# Tuning a nanobody against an ArnR1-like winged helix-turn-helix protein

The target is a bacterial ArnR1-like winged helix-turn-helix domain-containing protein: MPCISSDGSLSAAAKKVMAAMENPIALEAVSASSGLPLYQIRSSVRELVEAGLVAVLGDHYVITEEGRRKLAEQR

The starting binder is a nanobody: QVKLQESGGGLVQPGGSLRLSCASSVPVVSLKASGWYRQAPGKQRELVAGILPDGEKFYADSVKGRFTISRDDAKNTVFLQMNSLTTEDTAVYYCNAERDTGGGQGQYWGQGTQVTVSS

Backbone model:
Amino acid sequence: MPCISSDGSLSAAAKKVMAAMENPIALEAVSASSGLPLYQIRSSVRELVEAGLVAVLGDHYVITEEGRRKLAEQR
Amino acid sequence: QVKLQESGGGLVQPGGSLRLSCASSVPVVSLKASGWYRQAPGKQRELVAGILPDGEKFYADSVKGRFTISRDDAKNTVFLQMNSLTTEDTAVYYCNAERDTGGGQGQYWGQGTQVTVSS
Repeated sequence: MPCISSDGSLSAAAKKVMAAMENPIALEAVSASSGLPLYQIRSSVRELVEAGLVAVLGDHYVITEEGRRKLAEQR
Repeated sequence: QVKLQESGGGLVQPGGSLRLSCASSVPVVSLKASGWYRQAPGKQRELVAGILPDGEKFYADSVKGRFTISRDDAKNTVFLQMNSLTTEDTAVYYCNAERDTGGGQGQYWGQGTQVTVSS
């Protein structure tokens, strides 16, 4: 269930979560827009934050420049 | 523990400006993201502006073009320059920062500074 494979590729869930975070957003809104359950989003976001692809900003989450670069590579 | 202290609030007329400061007890370079939230009476707290370690900035639509967030690493301070203020900007403004905890819940909040925009 890792969001990020050993070769650096992103899971489908990770891509969906990151695409919802172009502007700072609360995880409940990510769940509503993506259709993913909140527990999966929280797990994914933890990995993405640790990897530097998503940043925490108060109660909101937003894709970083590195995250945007990584997401663009996966298209 | 990270301590954040806001200052610079006050009473200002519509169209005026204020500059808020958020002093950090630790080097701001050691913080992940920082930002400003505000809460008006009877309303939910809302994100106003944020700044990432690489300098990328984000703003609420209601303040874009009027507010500017910045960071001064030498002073361990995050700033919010607020221009063209309106009565809708009246709120308590809170500084927020995330410390590097490997994705944990290492968020810190200041006690807030009151901004009142009134003619």

Residues are numbered sequentially along each chain, not by an antibody scheme. The site centers on the target's A55–V62 stretch, where a short loop joins two strands. Target L57 lies against binder A33 and L47, while target P24 and V62 meet binder F58. Binder Y37, N96 and Q107 hydrogen-bond to the backbone of target L57–D59, and binder R45 and E56 form salt bridges with target D59 and R68, respectively.

All structures and outcomes here are computed, so experiments could tell a different story.

## 1. L52F+E56V

L52F+E56V leaves predicted affinity about level with the starting design, which remains the reference. In CDR2, phenylalanine keeps leucine's contact with target V62 and also reaches P24 and L57. Valine gives up the salt bridge to target R68, and binder F58 leaves target V62, so gains and losses may cancel.

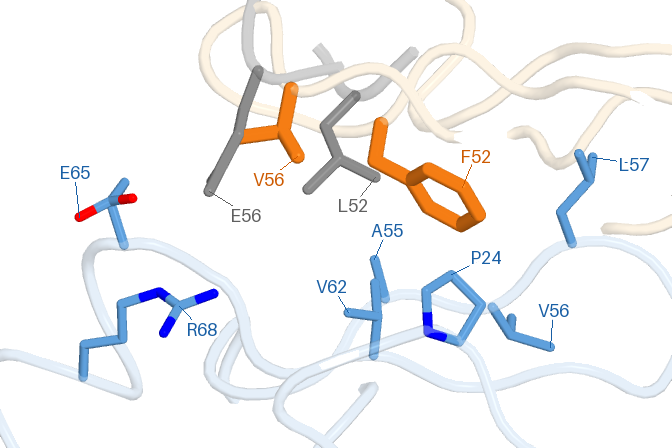
L52F+E56V, with old side chains in gray, new ones in orange, and target residues including P24, L57, V62 and R68 in blue. The close-ups each come from a single predicted structure, whose polar contacts are dashed; the text follows the consensus of the predictions, so the two can differ.

## 2. G103E

G103E makes no real difference to the modelled interaction. Neither glycine nor glutamate holds a lasting contact from this CDR3 position.

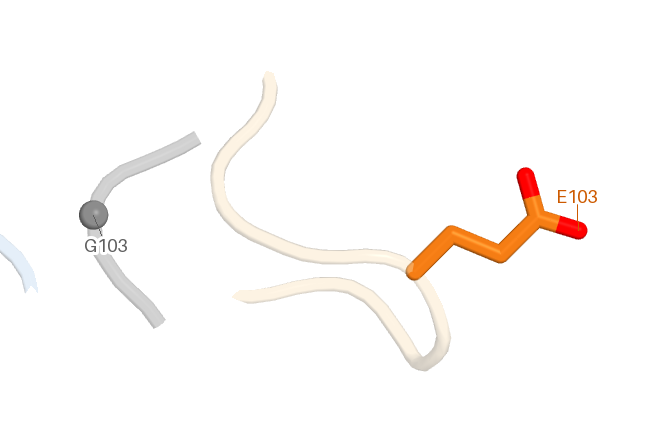
G103E, with the old binder overlaid on the new pose and no target residue close enough to draw.

## 3. D100R+Q107N

D100R+Q107N is expected to enhance affinity and becomes the reference. Position 100 in CDR3 has no stable partner before or after. The shorter N107 loses glutamine's hydrogen bond to the backbone of target G58, only grazing that residue and V56. These contacts do not explain the gain, and neither substitution can be credited alone.

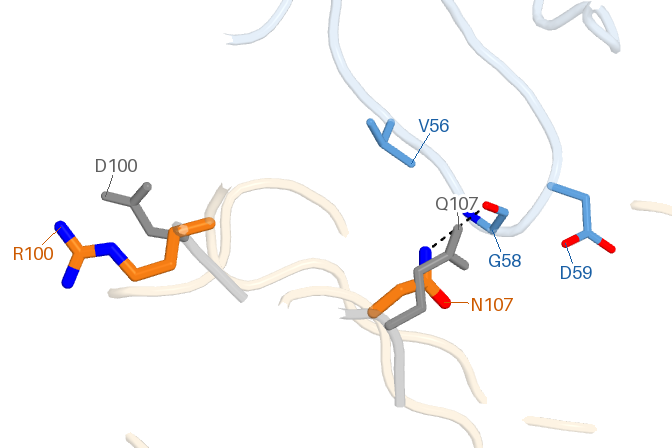
D100R+Q107N with target V56, G58 and D59.

## 4. E98V

With E98V, predicted affinity increases, and the substitution is carried forward. Both side chains rest on target V56, but valine plausibly suits this nonpolar neighbor better than a charged glutamate does. Elsewhere, binder L52, Q105 and N107 settle against target A55, V49 and G58, respectively.

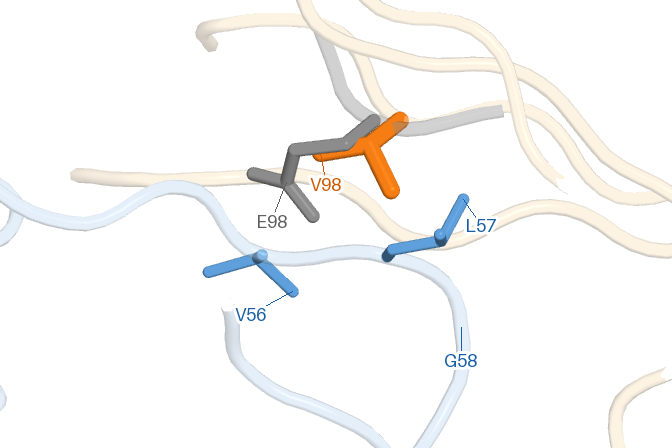
E98V beside target V56, L57 and G58.

## 5. K57R+F58I

The K57R+F58I mutant is predicted to bind more weakly than the reference. Binder position 57 has no lasting contact as either lysine or arginine. Next door in CDR2, isoleucine trades the ring's contacts with target P24 and V62 for L57, while binder A33 loses target L57 and binder L47 loses target H60.

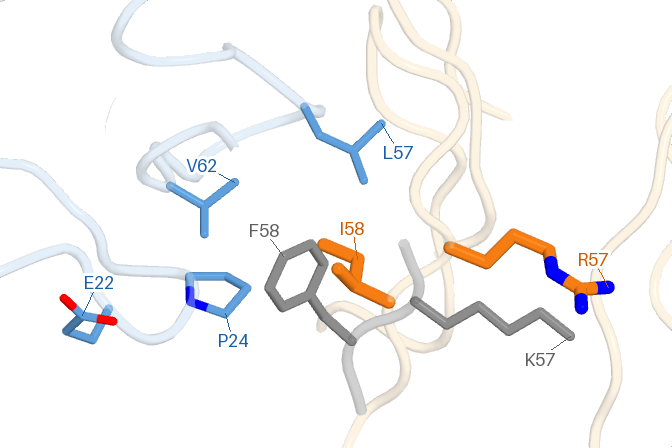
K57R+F58I with target E22, P24, L57 and V62.

## 6. S34L+G50L

S34L+G50L is neutral in the calculation and is not kept. Position 34 in CDR1 only brushes target L57 either way. At binder position 50, leucine nestles against target P24 and L57, where glycine hardly reached. Binder L47 loses target L57, however, so packing may simply be redistributed.

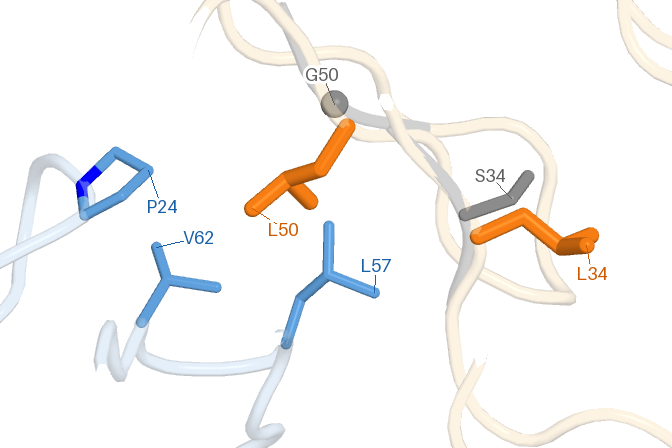
S34L+G50L with target P24, L57 and V62.

## 7. F58I

F58I alone is expected to reduce affinity. Isoleucine again leaves target P24 and V62 for L57, and binder A33 and L47 lose the same contacts as in mutant 5. The penalty therefore does not need K57R. A flat ring probably spans this patch better than a shorter, branched chain.

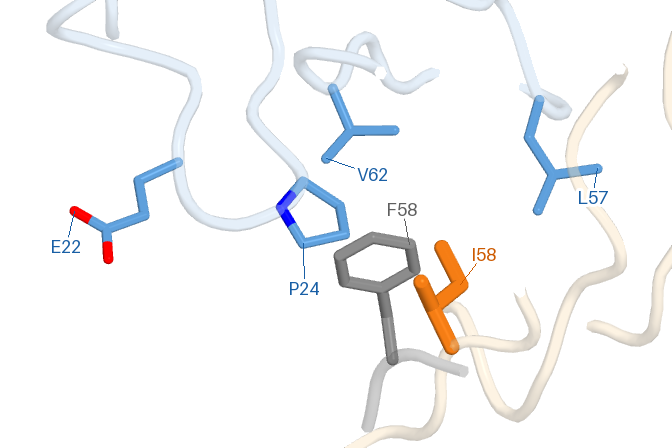
F58I with target E22, P24, L57 and V62.

## 8. F58R

With F58R, the modelled interaction gets weaker. Arginine retains target P24 and hydrogen-bonds to the backbone of target I63, but loses V62 and brings positive charge near target R68. Repulsion and poorer nonpolar packing likely outweigh the new bond, and F58 stays.

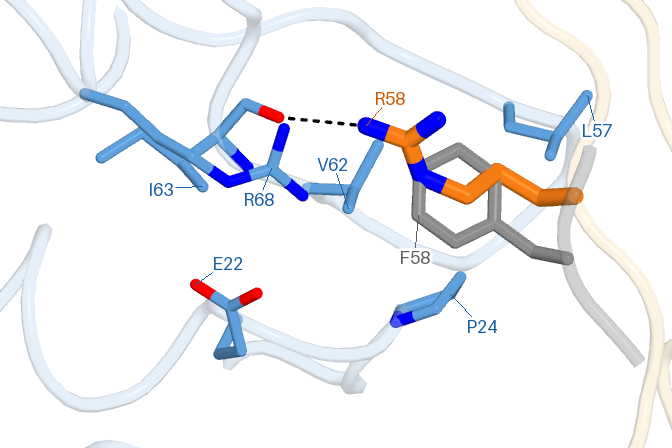
F58R among target residues including P24, V62, I63 and R68.

## 9. V29S

Predicted affinity holds steady with V29S, and the reference is unchanged. This CDR1 position does not engage the target, whether nonpolar or polar.

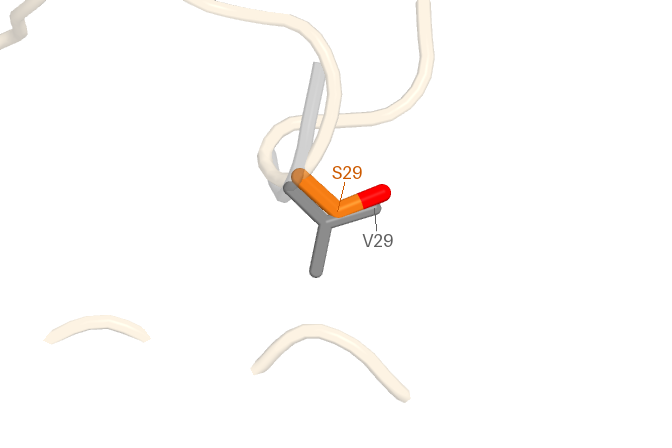
V29S, with no target residue near enough to show.

## 10. G104Y

G104Y is neither favored nor disfavored by the calculation. Despite its far greater reach, tyrosine finds no consistent partner from this part of CDR3, and glycine stays.

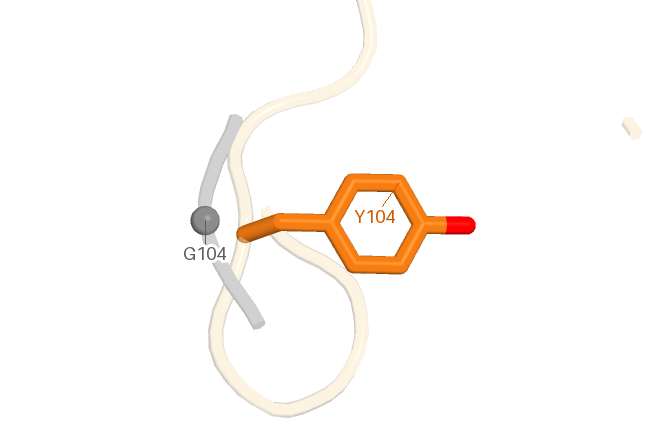
G104Y, with no target residue within drawing range.

## 11. L52W+E56Q

With L52W+E56Q, predicted affinity decreases sharply. The reference's L52 touches target A55, whereas tryptophan also spreads over L57 and V62, and binder F58 loses V62. Glutamine removes an unfavorable approach to target E65 but also the salt bridge to R68. Either substitution could be responsible.

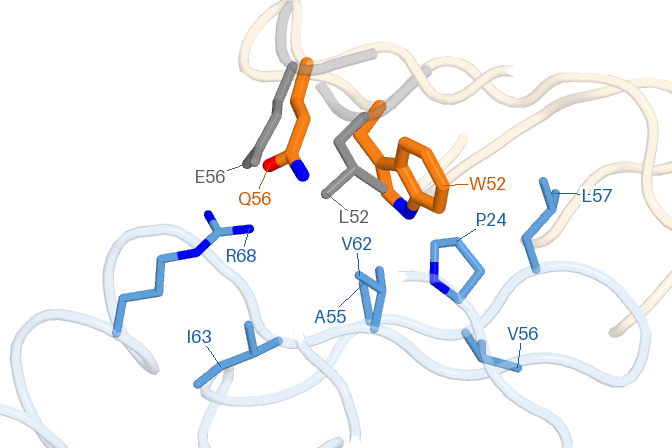
L52W+E56Q with target residues including A55, L57, V62 and R68.

## 12. L52Y

L52Y is strongly disfavored by the calculation. Tyrosine shifts from target A55 to P24, L57 and V62. Binder F58 and L47 lose target V62 and L57, respectively, and binder D54 nears the like-charged target E65.

Crowding is a tempting explanation, but phenylalanine reaches the same patch in mutant 1, alongside E56V, at no net cost. The extra size or polar group of tyrosine and tryptophan may matter, though the contacts do not settle this.

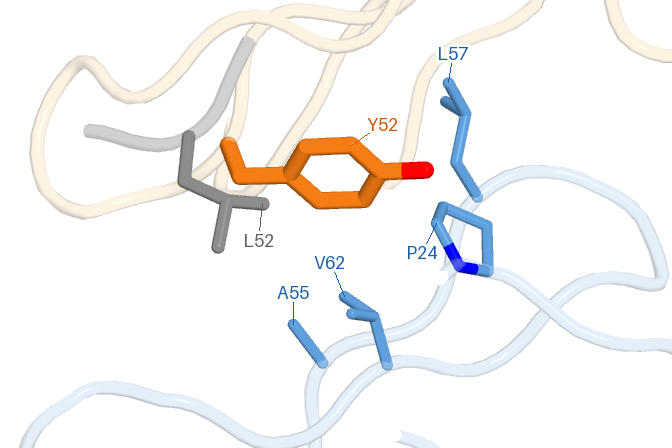
L52Y with target P24, A55, L57 and V62.

## 13. D54P

D54P leaves the modelled interaction much as it was and is not adopted. Both residues merely skim target E65 from CDR2, which may be why removing the negative charge achieves little.

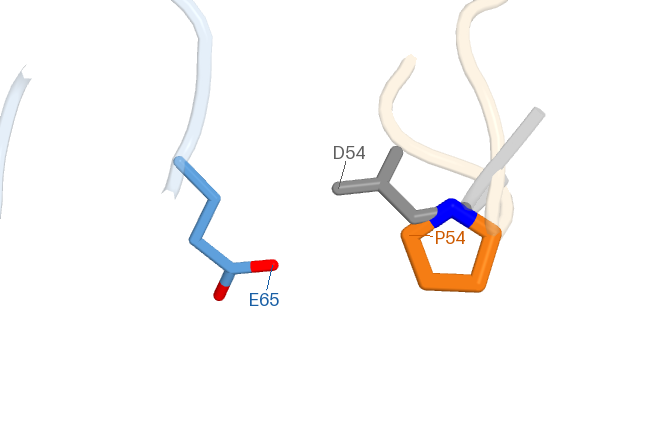
D54P near target E65.

## 14. A33S

The A33S mutant is predicted to bind about as tightly as the reference. Serine preserves this CDR1 position's contact with target L57 and adds a hydrogen bond to the backbone of target V56. That bond may only repay the cost of taking a hydroxyl out of water, and alanine stays.

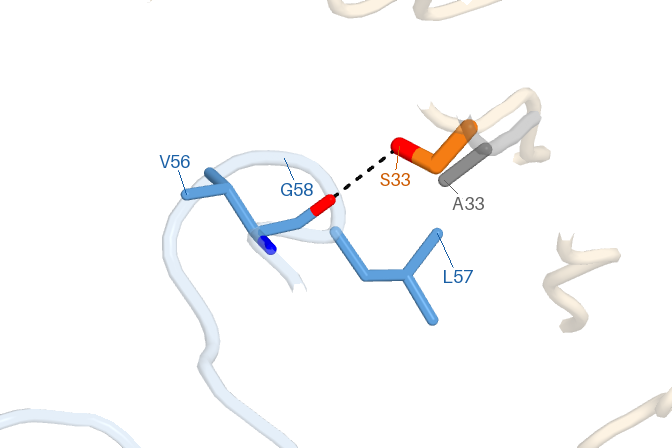
A33S with target V56, L57 and G58.

## 15. G35W

G35W is expected to reduce affinity greatly. Glycine sits just within reach of target L57, and with tryptophan the complex can no longer be modelled reliably. There are no new contacts to interpret, but a lack of room for the large ring is a reasonable guess.

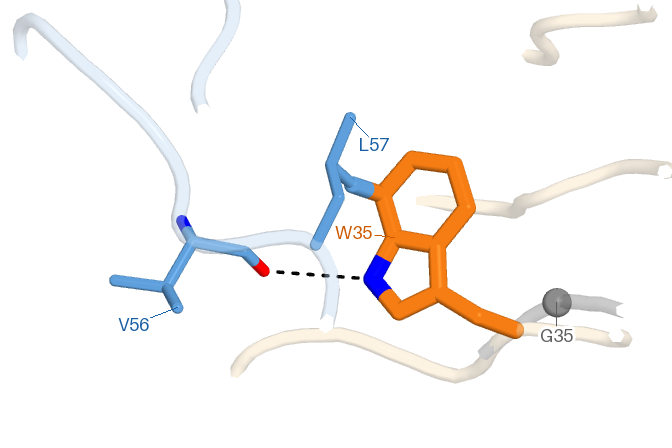
G35W with target V56 and L57.

## 16. R100K

R100K has little effect on predicted affinity, so arginine remains. In the current reference, R100 forms a salt bridge with target E50 that lysine does not maintain. That pairing seems to contribute little.

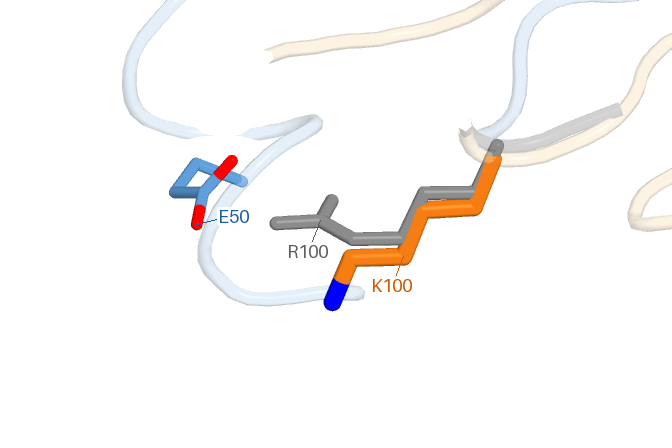
R100K with target E50.

## 17. G50Y+V98F

G50Y+V98F comes out even in the calculation and is not kept. Tyrosine lies against target L57 and hydrogen-bonds to the G58 backbone, while phenylalanine keeps target V56 and adds V49. Binder A33 and Q105 lose their hold on target L57 and V49, respectively, suggesting an exchange of contacts with no net benefit.

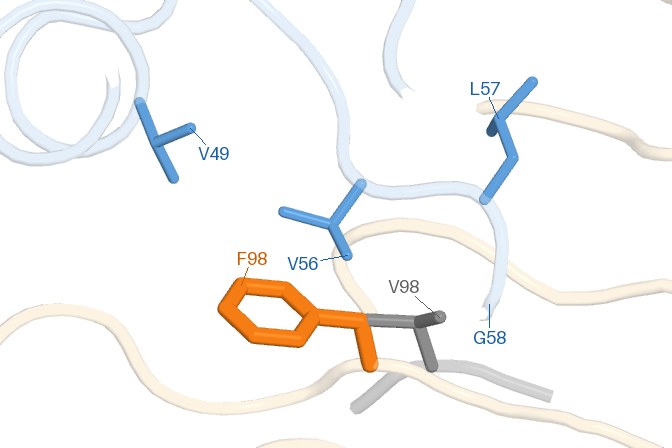
V98F with target V49, V56, L57 and G58.

## 18. L52I

With L52I, predicted affinity is essentially unchanged, and leucine stays. Isoleucine retains target A55 and adds V62 and T64, while binder D54 and E56 hydrogen-bond to the backbone of target E65. The similar-sized chain appears to fit, but it is unclear why the added contacts bring no advantage.

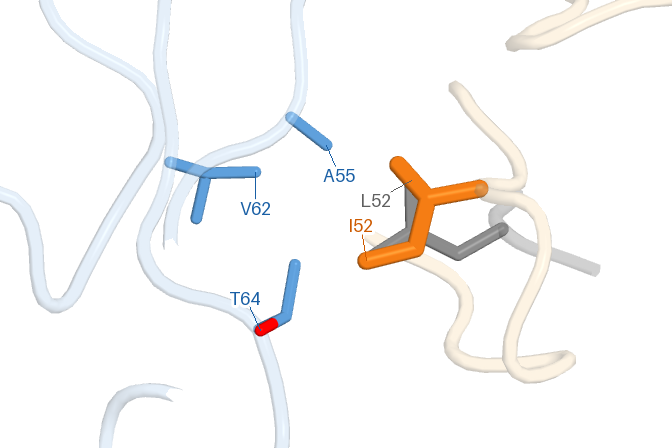
L52I with target A55, V62 and T64.

## 19. D54A+V98I

D54A+V98I is expected to leave affinity about the same, and the reference stands. Alanine, like aspartate, scarcely meets target E65. Isoleucine covers target V56 as valine does, although binder N107 loses its packing against target G58.

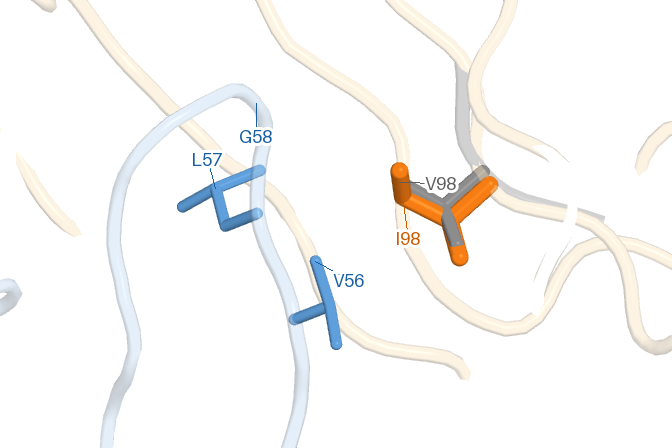
V98I with target V56, L57 and G58.

## What this target wants from a binder

The best design carries E98V+D100R+Q107N, has a confidently modelled interface, and is predicted to bind more tightly than the start: QVKLQESGGGLVQPGGSLRLSCASSVPVVSLKASGWYRQAPGKQRELVAGILPDGEKFYADSVKGRFTISRDDAKNTVFLQMNSLTTEDTAVYYCNAVRRTGGGQGNYWGQGTQVTVSS

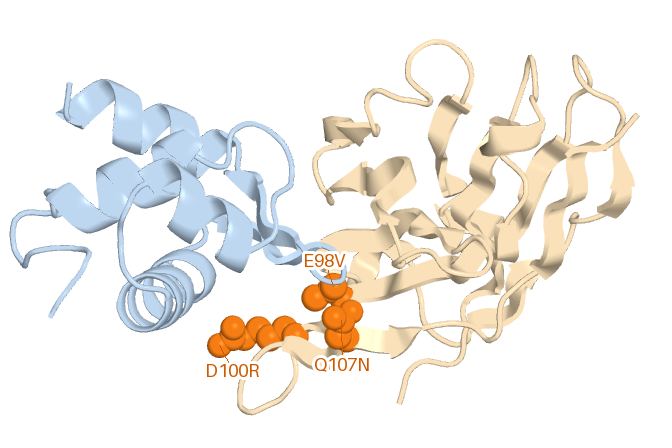
The final complex, with the target in pale blue, the binder in pale orange, and the E98V, D100R and Q107N side chains as orange spheres.

The predictions favor nonpolar cover for target P24, V56, L57 and V62. Binder position 58 does best as phenylalanine, spanning target P24 and V62, while binder A33 and L47 meet target L57. Against target V56, binder position 98 does better as valine than as glutamate, and isoleucine and phenylalanine are tolerated in the combinations tried.

Around this patch, binder Y37, N96 and N107 hydrogen-bond to the backbone of target L57–D59, binder W109 rests on target G58, and binder R45 and E56 pair with target D59 and R68. Of these binder residues, Y37, R45, N96 and W109 are never varied, so their importance is inferred from contacts alone. R100 and N107 are favored as a pair, with lysine serving about equally at 100.

The calculation prefers leucine or isoleucine at binder position 52 to tyrosine, or to tryptophan combined with E56Q. It also argues against tryptophan at 35 and isoleucine or arginine at 58. The substitutions tried at binder positions 29, 54, 103 and 104 offer no predicted gain, and extra contacts often fail to help, even close to the center of the site.